Engineer: The target is an N-acetyltransferase: MTIQYLEGKHRFYVPGLAGEPDVAEVTFQREGDNIGIIDHIYVNPNYRGQGIAEHLFELAVEKLKQEGRKIIPVCSYAKVQFERKTHLQHLLVKE

The starting antibody Fv, numbered sequentially along each chain, is: VH: QVQLQQSGPRLVRPSQTLSLTCAISGDSSTSKIILWSWIRQSPSRGLEWLGRTFYVELWINKYAVSVESRITVNPDTSRNQFTLQLNSVTPEDTALYYCARGLFGIKFPNPFEYWGQGTLVTVSS VL: QSALTQPASVSGSPGQSITISCTGTSSILEGYNDVHWYQQHPDKAPKVLLYEVSKRPSGVSSRFSGSKSGNTASLTISGLQAEDQADYHCQSQESGLVTVFGGGTKLTVL

Predicted structure:
Amino acid sequence: MTIQYLEGKHRFYVPGLAGEPDVAEVTFQREGDNIGIIDHIYVNPNYRGQGIAEHLFELAVEKLKQEGRKIIPVCSYAKVQFERKTHLQHLLVKE
Amino acid sequence: QVQLQQSGPRLVRPSQTLSLTCAISGDSSTSKIILWSWIRQSPSRGLEWLGRTFYVELWINKYAVSVESRITVNPDTSRNQFTLQLNSVTPEDTALYYCARGLFGIKFPNPFEYWGQGTLVTVSS
Amino acid sequence: QSALTQPASVSGSPGQSITISCTGTSSILEGYNDVHWYQQHPDKAPKVLLYEVSKRPSGVSSRFSGSKSGNTASLTISGLQAEDQADYHCQSQESGLVTVFGGGTKLTVL
């Protein structure tokens, strides 16, 4: 089954099969012109271990970067990713 | 060490605005972002986070959905204080109100380490 | 109703161990959010008891321990003492830097 990533206004997500809940999502908020907040990542336990959370994180980061926003990572997954990926840390709101 | 001292009225009439002030003393500098929050407590709802403000290039406010149409949390840096305004109060806003301070960094925000002494506000005619 | 569910009350005798649960929806507790615990004695503000699931601040007895599995966080108090009689609150986060508390648990020491 091919994993399909879709864009919403405040999220990227993986839809479920027809009639099923979404499999995964990353949500984010915009503050003013210059700030983005990555506040939630969820992956259905049955779909974990396939790189879905990391890809969702990358999509959210790239979207906020393209909008010229500095990022506040709120959810624990996003915090760990920024801690590990030092090349992305210049996108963080100062700490 | 940080101390939070609350002030404000203990009785407010329905439809009026509840205003509380939290004065901060003993604050040492930190590299982390400081979260200034208001929390209330009642027998029927337990602890209820109302909102917070914090500074990152601009002041950012976050409010609980239940009160977001009526609440404002304002910093007053010249007096080292922050305030709560809750408009159009009803008896259901009767509660013990706390201000509290947390920190924010790469990890999840630290818990609320410092709390004010609490102010029991009664909303009644 | 709170998004985090705690039992309204728990009781135990001195020397026993008790556990207080805090259960959330899958979007709150499962995998990616931390949990904090507060102890509150009568007429006092809450005090941090545990943070980030299981970490103890300086001065908190090792009798207090915490864990999280699936959608449930747990606070365990071993060697129960009279002064442990208090209210206990769990806290986590929702999206948008929104804080949520559990409904609280009254612990009675017999």

Analyst: All structures and binding outcomes here are computed, not measured.

Engineer: What does heavy-chain p.Leu58Gln + p.Pro111Tyr do?

Analyst: Neither Leu58 in CDR-H2 nor Pro111 in CDR-H3 has a steady target contact. The design scores above the start and becomes the current lead. Gln58 only grazes target Gly32 and Asp33, and Tyr111 makes no lasting contact. However, heavy-chain Lys107 gains a salt bridge to target Glu83, and heavy-chain Phe108 a backbone hydrogen bond to target Lys79, so the benefit may be indirect.

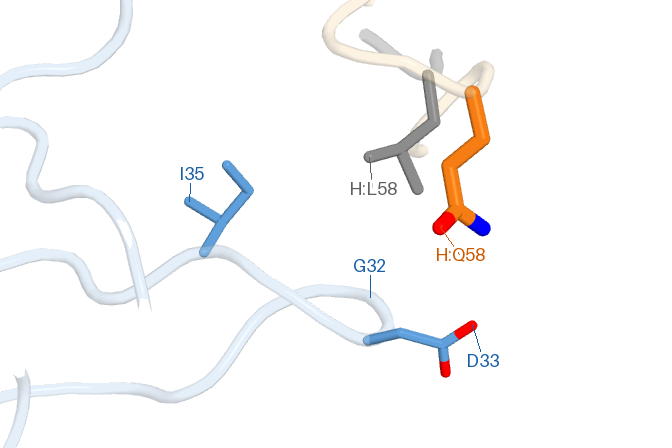
Heavy-chain p.Leu58Gln, old side chain gray and new orange, with target Gly32, Asp33 and Ile35 in blue. The close-ups each come from a single predicted structure, whose polar contacts are dashed; some don't hold up in repeat predictions, and the text doesn't count them.

Engineer: And light-chain p.Tyr32Trp + p.Gly96Asn?

Analyst: Tyr32 in CDR-L1 packs against target Ile41 and Tyr77 and makes backbone hydrogen bonds with Ile41 and Ser76. Gly96 in CDR-L3 brushes target Gln29, Glu31 and Asp39. Predicted affinity is far lower than the current lead's. Trp32 keeps those bonds and reaches more of the target, while Asn96 hydrogen-bonds to target Glu31 and Asp39, so the contacts do not explain the drop.

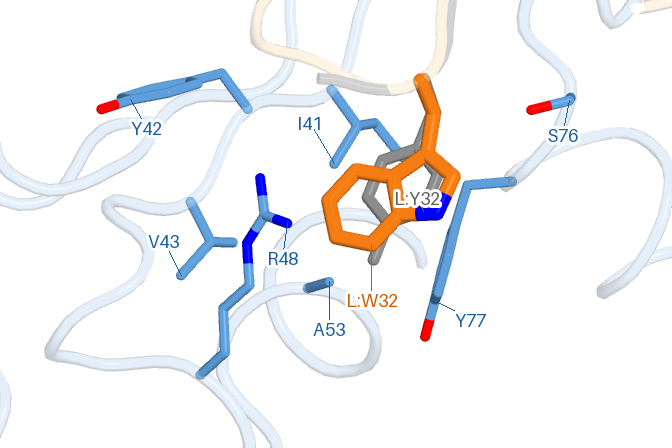
Light-chain p.Tyr32Trp with target Ile41, Tyr42, Arg48, Ser76 and Tyr77.

Engineer: What about light-chain p.Tyr32Ile + p.Asp34Ser?

Analyst: Tyr32 holds target Ile41, Ser76 and Tyr77, and nearby light-chain Asp34 forms a salt bridge with target Lys79. The pair is computed to be strongly unfavorable. Neither replacement keeps a steady contact, and light-chain Asn33 loses its hydrogen bond to target His40. CDR-L1 appears to lose its grip, though either mutation could be responsible.

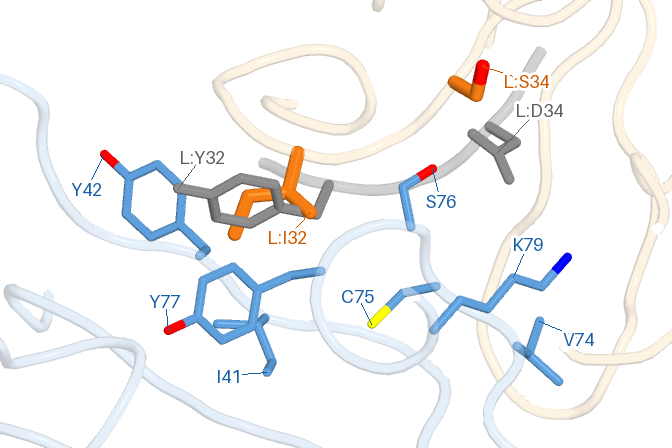
Light-chain p.Tyr32Ile + p.Asp34Ser with target Ile41, Ser76, Tyr77 and Lys79.

Engineer: How does heavy-chain p.Val56Asn + light-chain p.Ser95Asn fare?

Analyst: Val56 in CDR-H2 rests on target Ile35 and Val93, and Ser95 in CDR-L3 on target Gln29. The design scores about level with the current lead, which stays. Asn56 keeps only target Ile35, while Asn95 adds target Asp39. The CDR-H3 bonds gained earlier disappear, but heavy-chain Phe54 now meets target Ile35, so gains and losses may cancel.

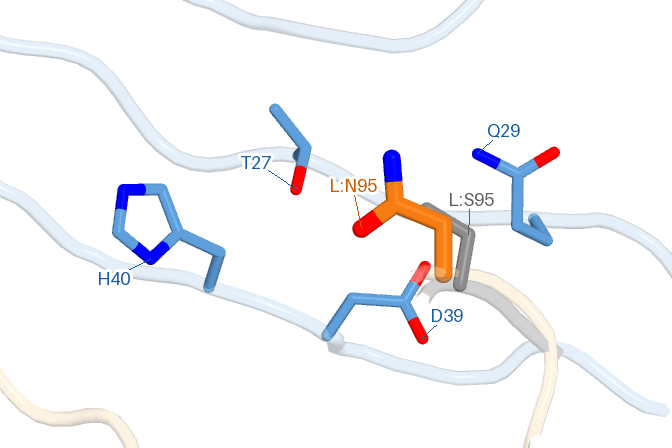
Light-chain p.Ser95Asn with target Gln29 and Asp39.

Engineer: What happens with light-chain p.Tyr32Ser + p.Gln93Tyr?

Analyst: Tyr32 lies against target Ile41 and Tyr77, and Gln93 in CDR-L3 against target Val74. Predicted affinity is higher, making this the current lead. Ser32 keeps the backbone pairing with target Ile41, adds a hydrogen bond to that backbone and touches Cys75. Tyr93 stays on target Val74, and light-chain Asp34 gains a hydrogen bond to target Ser76. A small hydroxyl side chain may suit the exposed backbone, but its effect cannot be separated from Tyr93's.

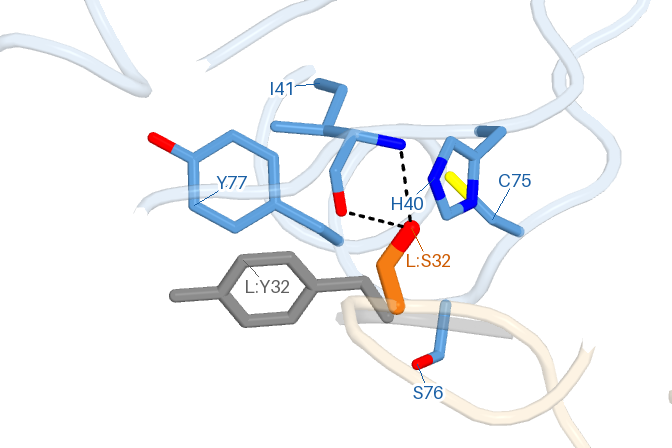
Light-chain p.Tyr32Ser with target Ile41, Cys75, Ser76 and Tyr77.

Engineer: And light-chain p.Asp34His + p.Leu97Glu?

Analyst: Asp34 hydrogen-bonds to target Ser76, and Leu97 in CDR-L3 covers target Ile37 and Val74. This scores far below the current lead. No reliable binding pose emerges, so the new contacts are unknown. Possible causes are losing the aspartate, or placing a carboxylate on a hydrophobic patch near the target's acidic Glu31 and Asp39.

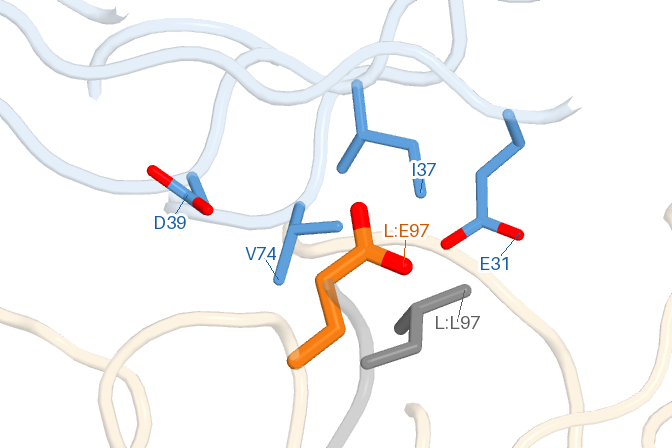
Light-chain p.Leu97Glu, laid onto the earlier design's pose, with target Glu31, Ile37, Asp39 and Val74.

Engineer: What does heavy-chain p.Tyr55Gln + light-chain p.Asn33Asp give?

Analyst: Tyr55 in CDR-H2 has no stable contact, whereas Asn33 hydrogen-bonds to target His40 and packs against it. Predicted affinity is much lower. Gln55 only skims target Lys94, and Asp33 leaves target His40 for a faint contact with Ser76. Light-chain Ser32 also loses its bonds to target Ile41, suggesting that CDR-L1 is displaced.

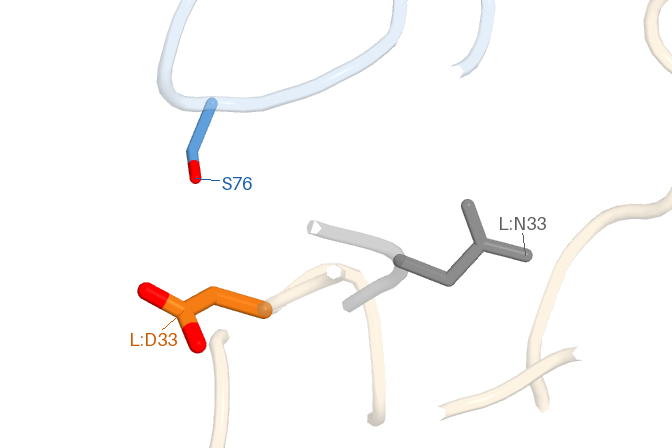
Light-chain p.Asn33Asp with target Ser76, the old binder laid onto the new pose.

Engineer: How about light-chain p.Glu30Gly + p.Glu94Ala?

Analyst: Glu30 in CDR-L1 leans on target Tyr42, while Glu94 in CDR-L3 has no steady partner. Predicted affinity is essentially unchanged, and neither mutation is kept. Gly30 just brushes target His40, and Ala94 stays out of contact. Light-chain Ser32 picks up target Ser76 and Tyr77, perhaps offsetting the lost packing and the loss of light-chain Asp34's hydrogen bond.

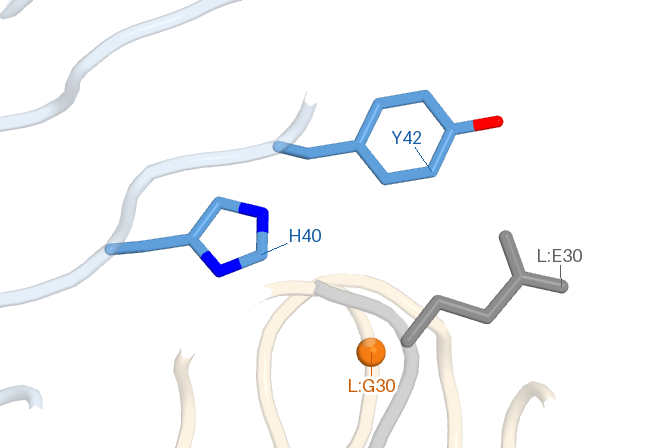
Light-chain p.Glu30Gly with target His40 and Tyr42.

Engineer: And heavy-chain p.Tyr55His + light-chain p.Leu97Thr?

Analyst: Tyr55 makes no lasting contact, and Leu97 sits on target Ile37 and Val74. The pair is computed to be roughly neutral, so the current lead stands. His55 also lacks a steady contact, and Thr97 retains leucine's partners, plausibly through its methyl group.

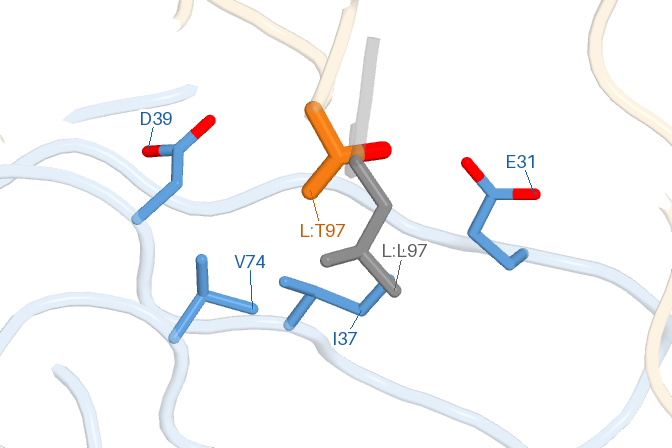
Light-chain p.Leu97Thr with target Ile37 and Val74.

Engineer: What about light-chain p.Glu30Ile + p.Gly96Lys?

Analyst: Glu30 contacts target Tyr42, and the Gly96 backbone hydrogen-bonds to target Asp39. The design scores far below the current lead and cannot be placed confidently on the target. Lysine may be too long for this spot despite the acidic neighbors, although Ile30 could also be the cause.

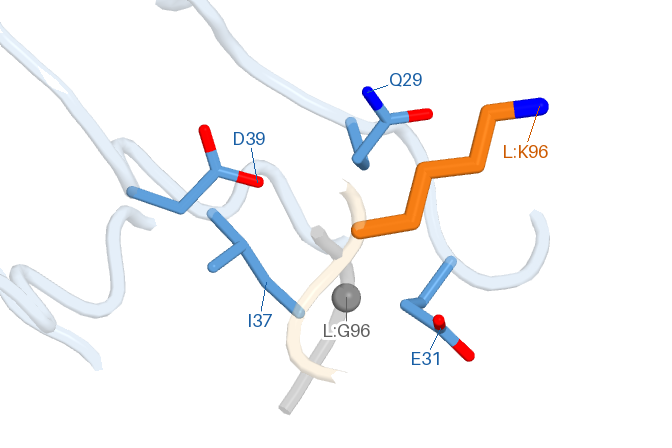
Light-chain p.Gly96Lys, laid onto the earlier design's pose, with target Gln29, Glu31 and Asp39.

Engineer: How does heavy-chain p.Pro109Gln + light-chain p.Glu30Gly do?

Analyst: Pro109 in CDR-H3 lightly touches target Lys79, and Glu30 rests on target Tyr42. The combination is computed to be highly unfavorable, with no dependable pose. Since Gly30 is tolerated alongside light-chain Ala94, suspicion falls on Gln109. Proline's rigid ring may hold CDR-H3 in shape.

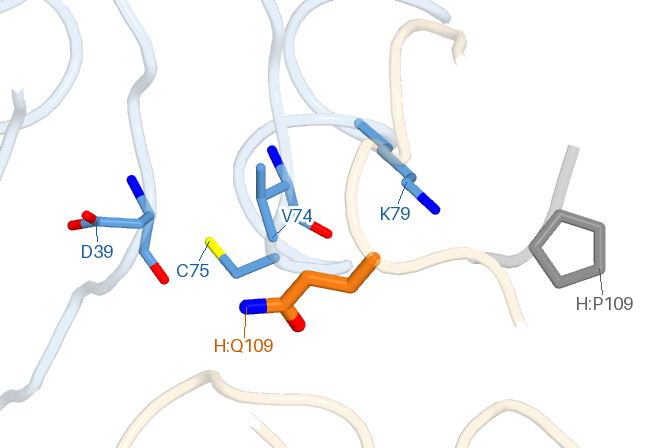
Heavy-chain p.Pro109Gln, laid onto the earlier design's pose, with target Val74, Cys75 and Lys79.

Engineer: And heavy-chain p.Phe104Leu + light-chain p.Gly96Ala?

Analyst: Phe104 in CDR-H3 packs against target Ile72, and Gly96 bonds through its backbone to target Asp39. This scores above the current lead and replaces it. Ala96 keeps that bond and adds packing against target Gln29, while Leu104 only grazes target Ile72. Heavy-chain Ile106 gains target Pro73, and light-chain Glu30 a backbone hydrogen bond to target His40. Alanine's methyl may fill a small gap, but either mutation could supply the benefit.

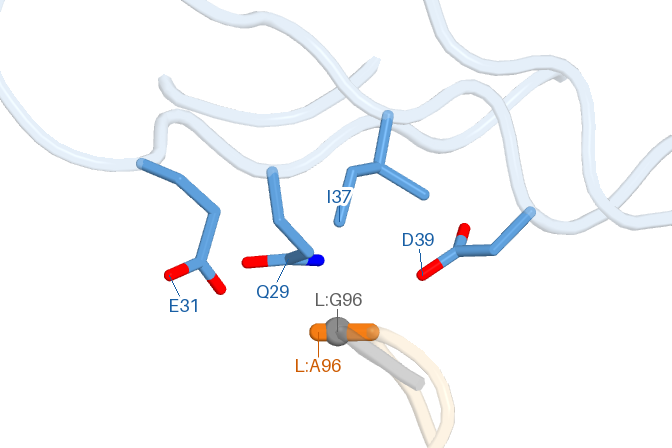
Light-chain p.Gly96Ala with target Gln29 and Asp39.

Engineer: What does light-chain p.Glu94Leu + p.Ser95Arg do?

Analyst: Glu94 has no steady contact, and Ser95 touches target Gln29. Predicted affinity is about the same, so the current lead stays. Leu94 finds no partner, while Arg95 also reaches target Thr27 and Asp39, without a salt bridge. Light-chain Glu30 loses its bond to target His40, possibly cancelling the extra packing.

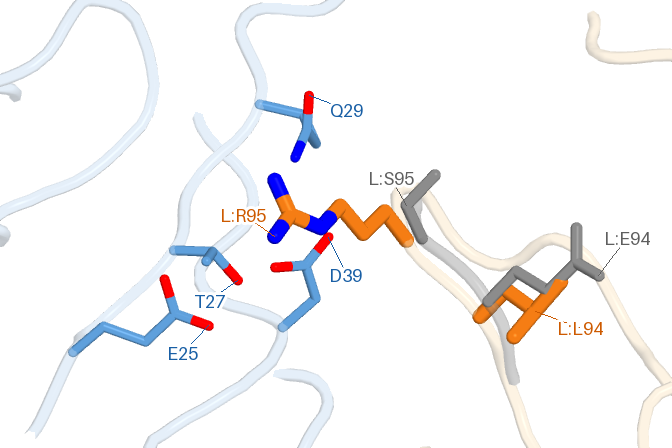
Light-chain p.Glu94Leu + p.Ser95Arg with target Thr27, Gln29 and Asp39.

Engineer: How about heavy-chain p.Lys32Phe + light-chain p.Glu30Ser?

Analyst: Lys32 in CDR-H1 lacks a stable contact, while Glu30 engages target His40 and Tyr42. The design scores far below the current lead. Phe32 gains no contact, and Ser30 keeps target Tyr42 but moves its backbone bond to Arg48. The salt bridge from heavy-chain Arg52 to target Glu31 also disappears, suggesting a wider shift that cannot be pinned on either mutation.

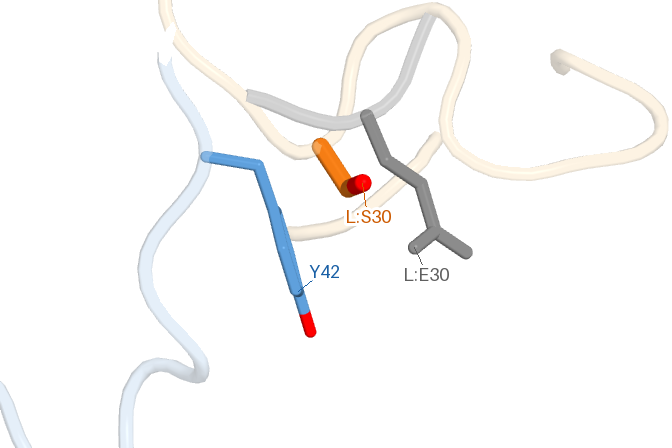
Light-chain p.Glu30Ser with target Tyr42.

Engineer: And light-chain p.Gly31Ile + p.Leu97Val?

Analyst: Gly31 in CDR-L1 skims target His40, Ile41 and Tyr42, and Leu97 lies on target Val74. Predicted affinity is far lower. Ile31 packs against target Ile41, but light-chain Ser32 and Glu30 lose their hydrogen bonds to that strand. Val97 hardly reaches target Ile37 and Val74. Glycine may allow a close backbone approach that a branched side chain prevents, and the looser packing at 97 may contribute.

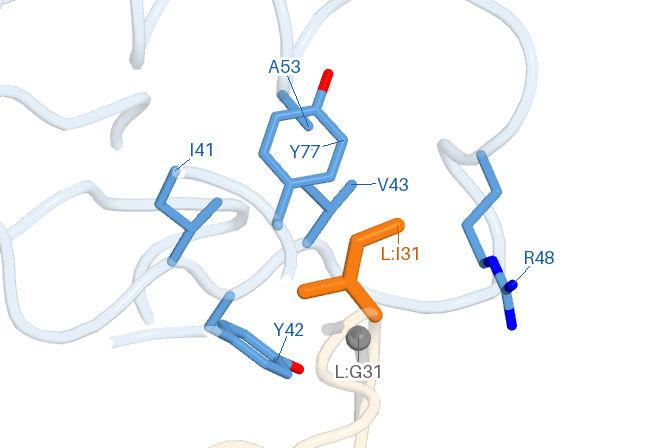
Light-chain p.Gly31Ile with target Ile41 and Tyr42, the old binder laid onto the new pose.

Engineer: Which design ranks highest overall?

Analyst: The one carrying heavy-chain p.Leu58Gln + p.Phe104Leu + p.Pro111Tyr and light-chain p.Tyr32Ser + p.Gln93Tyr + p.Gly96Ala. It scores far above the start, with a confidently predicted interface. Its sequence is: VH: QVQLQQSGPRLVRPSQTLSLTCAISGDSSTSKIILWSWIRQSPSRGLEWLGRTFYVEQWINKYAVSVESRITVNPDTSRNQFTLQLNSVTPEDTALYYCARGLLGIKFPNYFEYWGQGTLVTVSS VL: QSALTQPASVSGSPGQSITISCTGTSSILEGSNDVHWYQQHPDKAPKVLLYEVSKRPSGVSSRFSGSKSGNTASLTISGLQAEDQADYHCQSYESALVTVFGGGTKLTVL

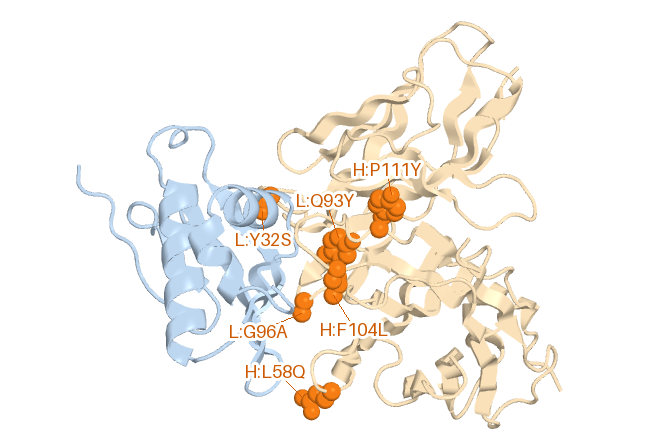
The final complex, target pale blue and binder pale orange, with side chains that differ from the start as orange spheres.

Engineer: What does this target want from a binder?

Analyst: The predictions favor a CDR-L1 that hydrogen-bonds to the target strand at His40 and Ile41. That points to light-chain Glu30, Gly31, Ser32 and Asn33, with Asp34 facing target Ser76. In CDR-L3, they favor a small residue such as alanine at 96, beside target Gln29 and Asp39, and leucine or threonine at 97 against target Val74.

In the top model, the heavy chain supplies hydrophobic packing, with Val56 on target Ile35 and Val93, and its Ile106 on target Pro73 and Leu92. Heavy-chain Arg52 pairs with target Glu31, and light-chain Glu52 with target Lys79.

Because the mutations come in pairs, single-position advice is tentative. The predictions disfavor bulk at light-chain 31 or 96, tryptophan or isoleucine at light-chain 32, acids at light-chain 33 or 97, and replacing light-chain Asp34 or heavy-chain Pro109. Extra contacts alone do not ensure higher predicted affinity.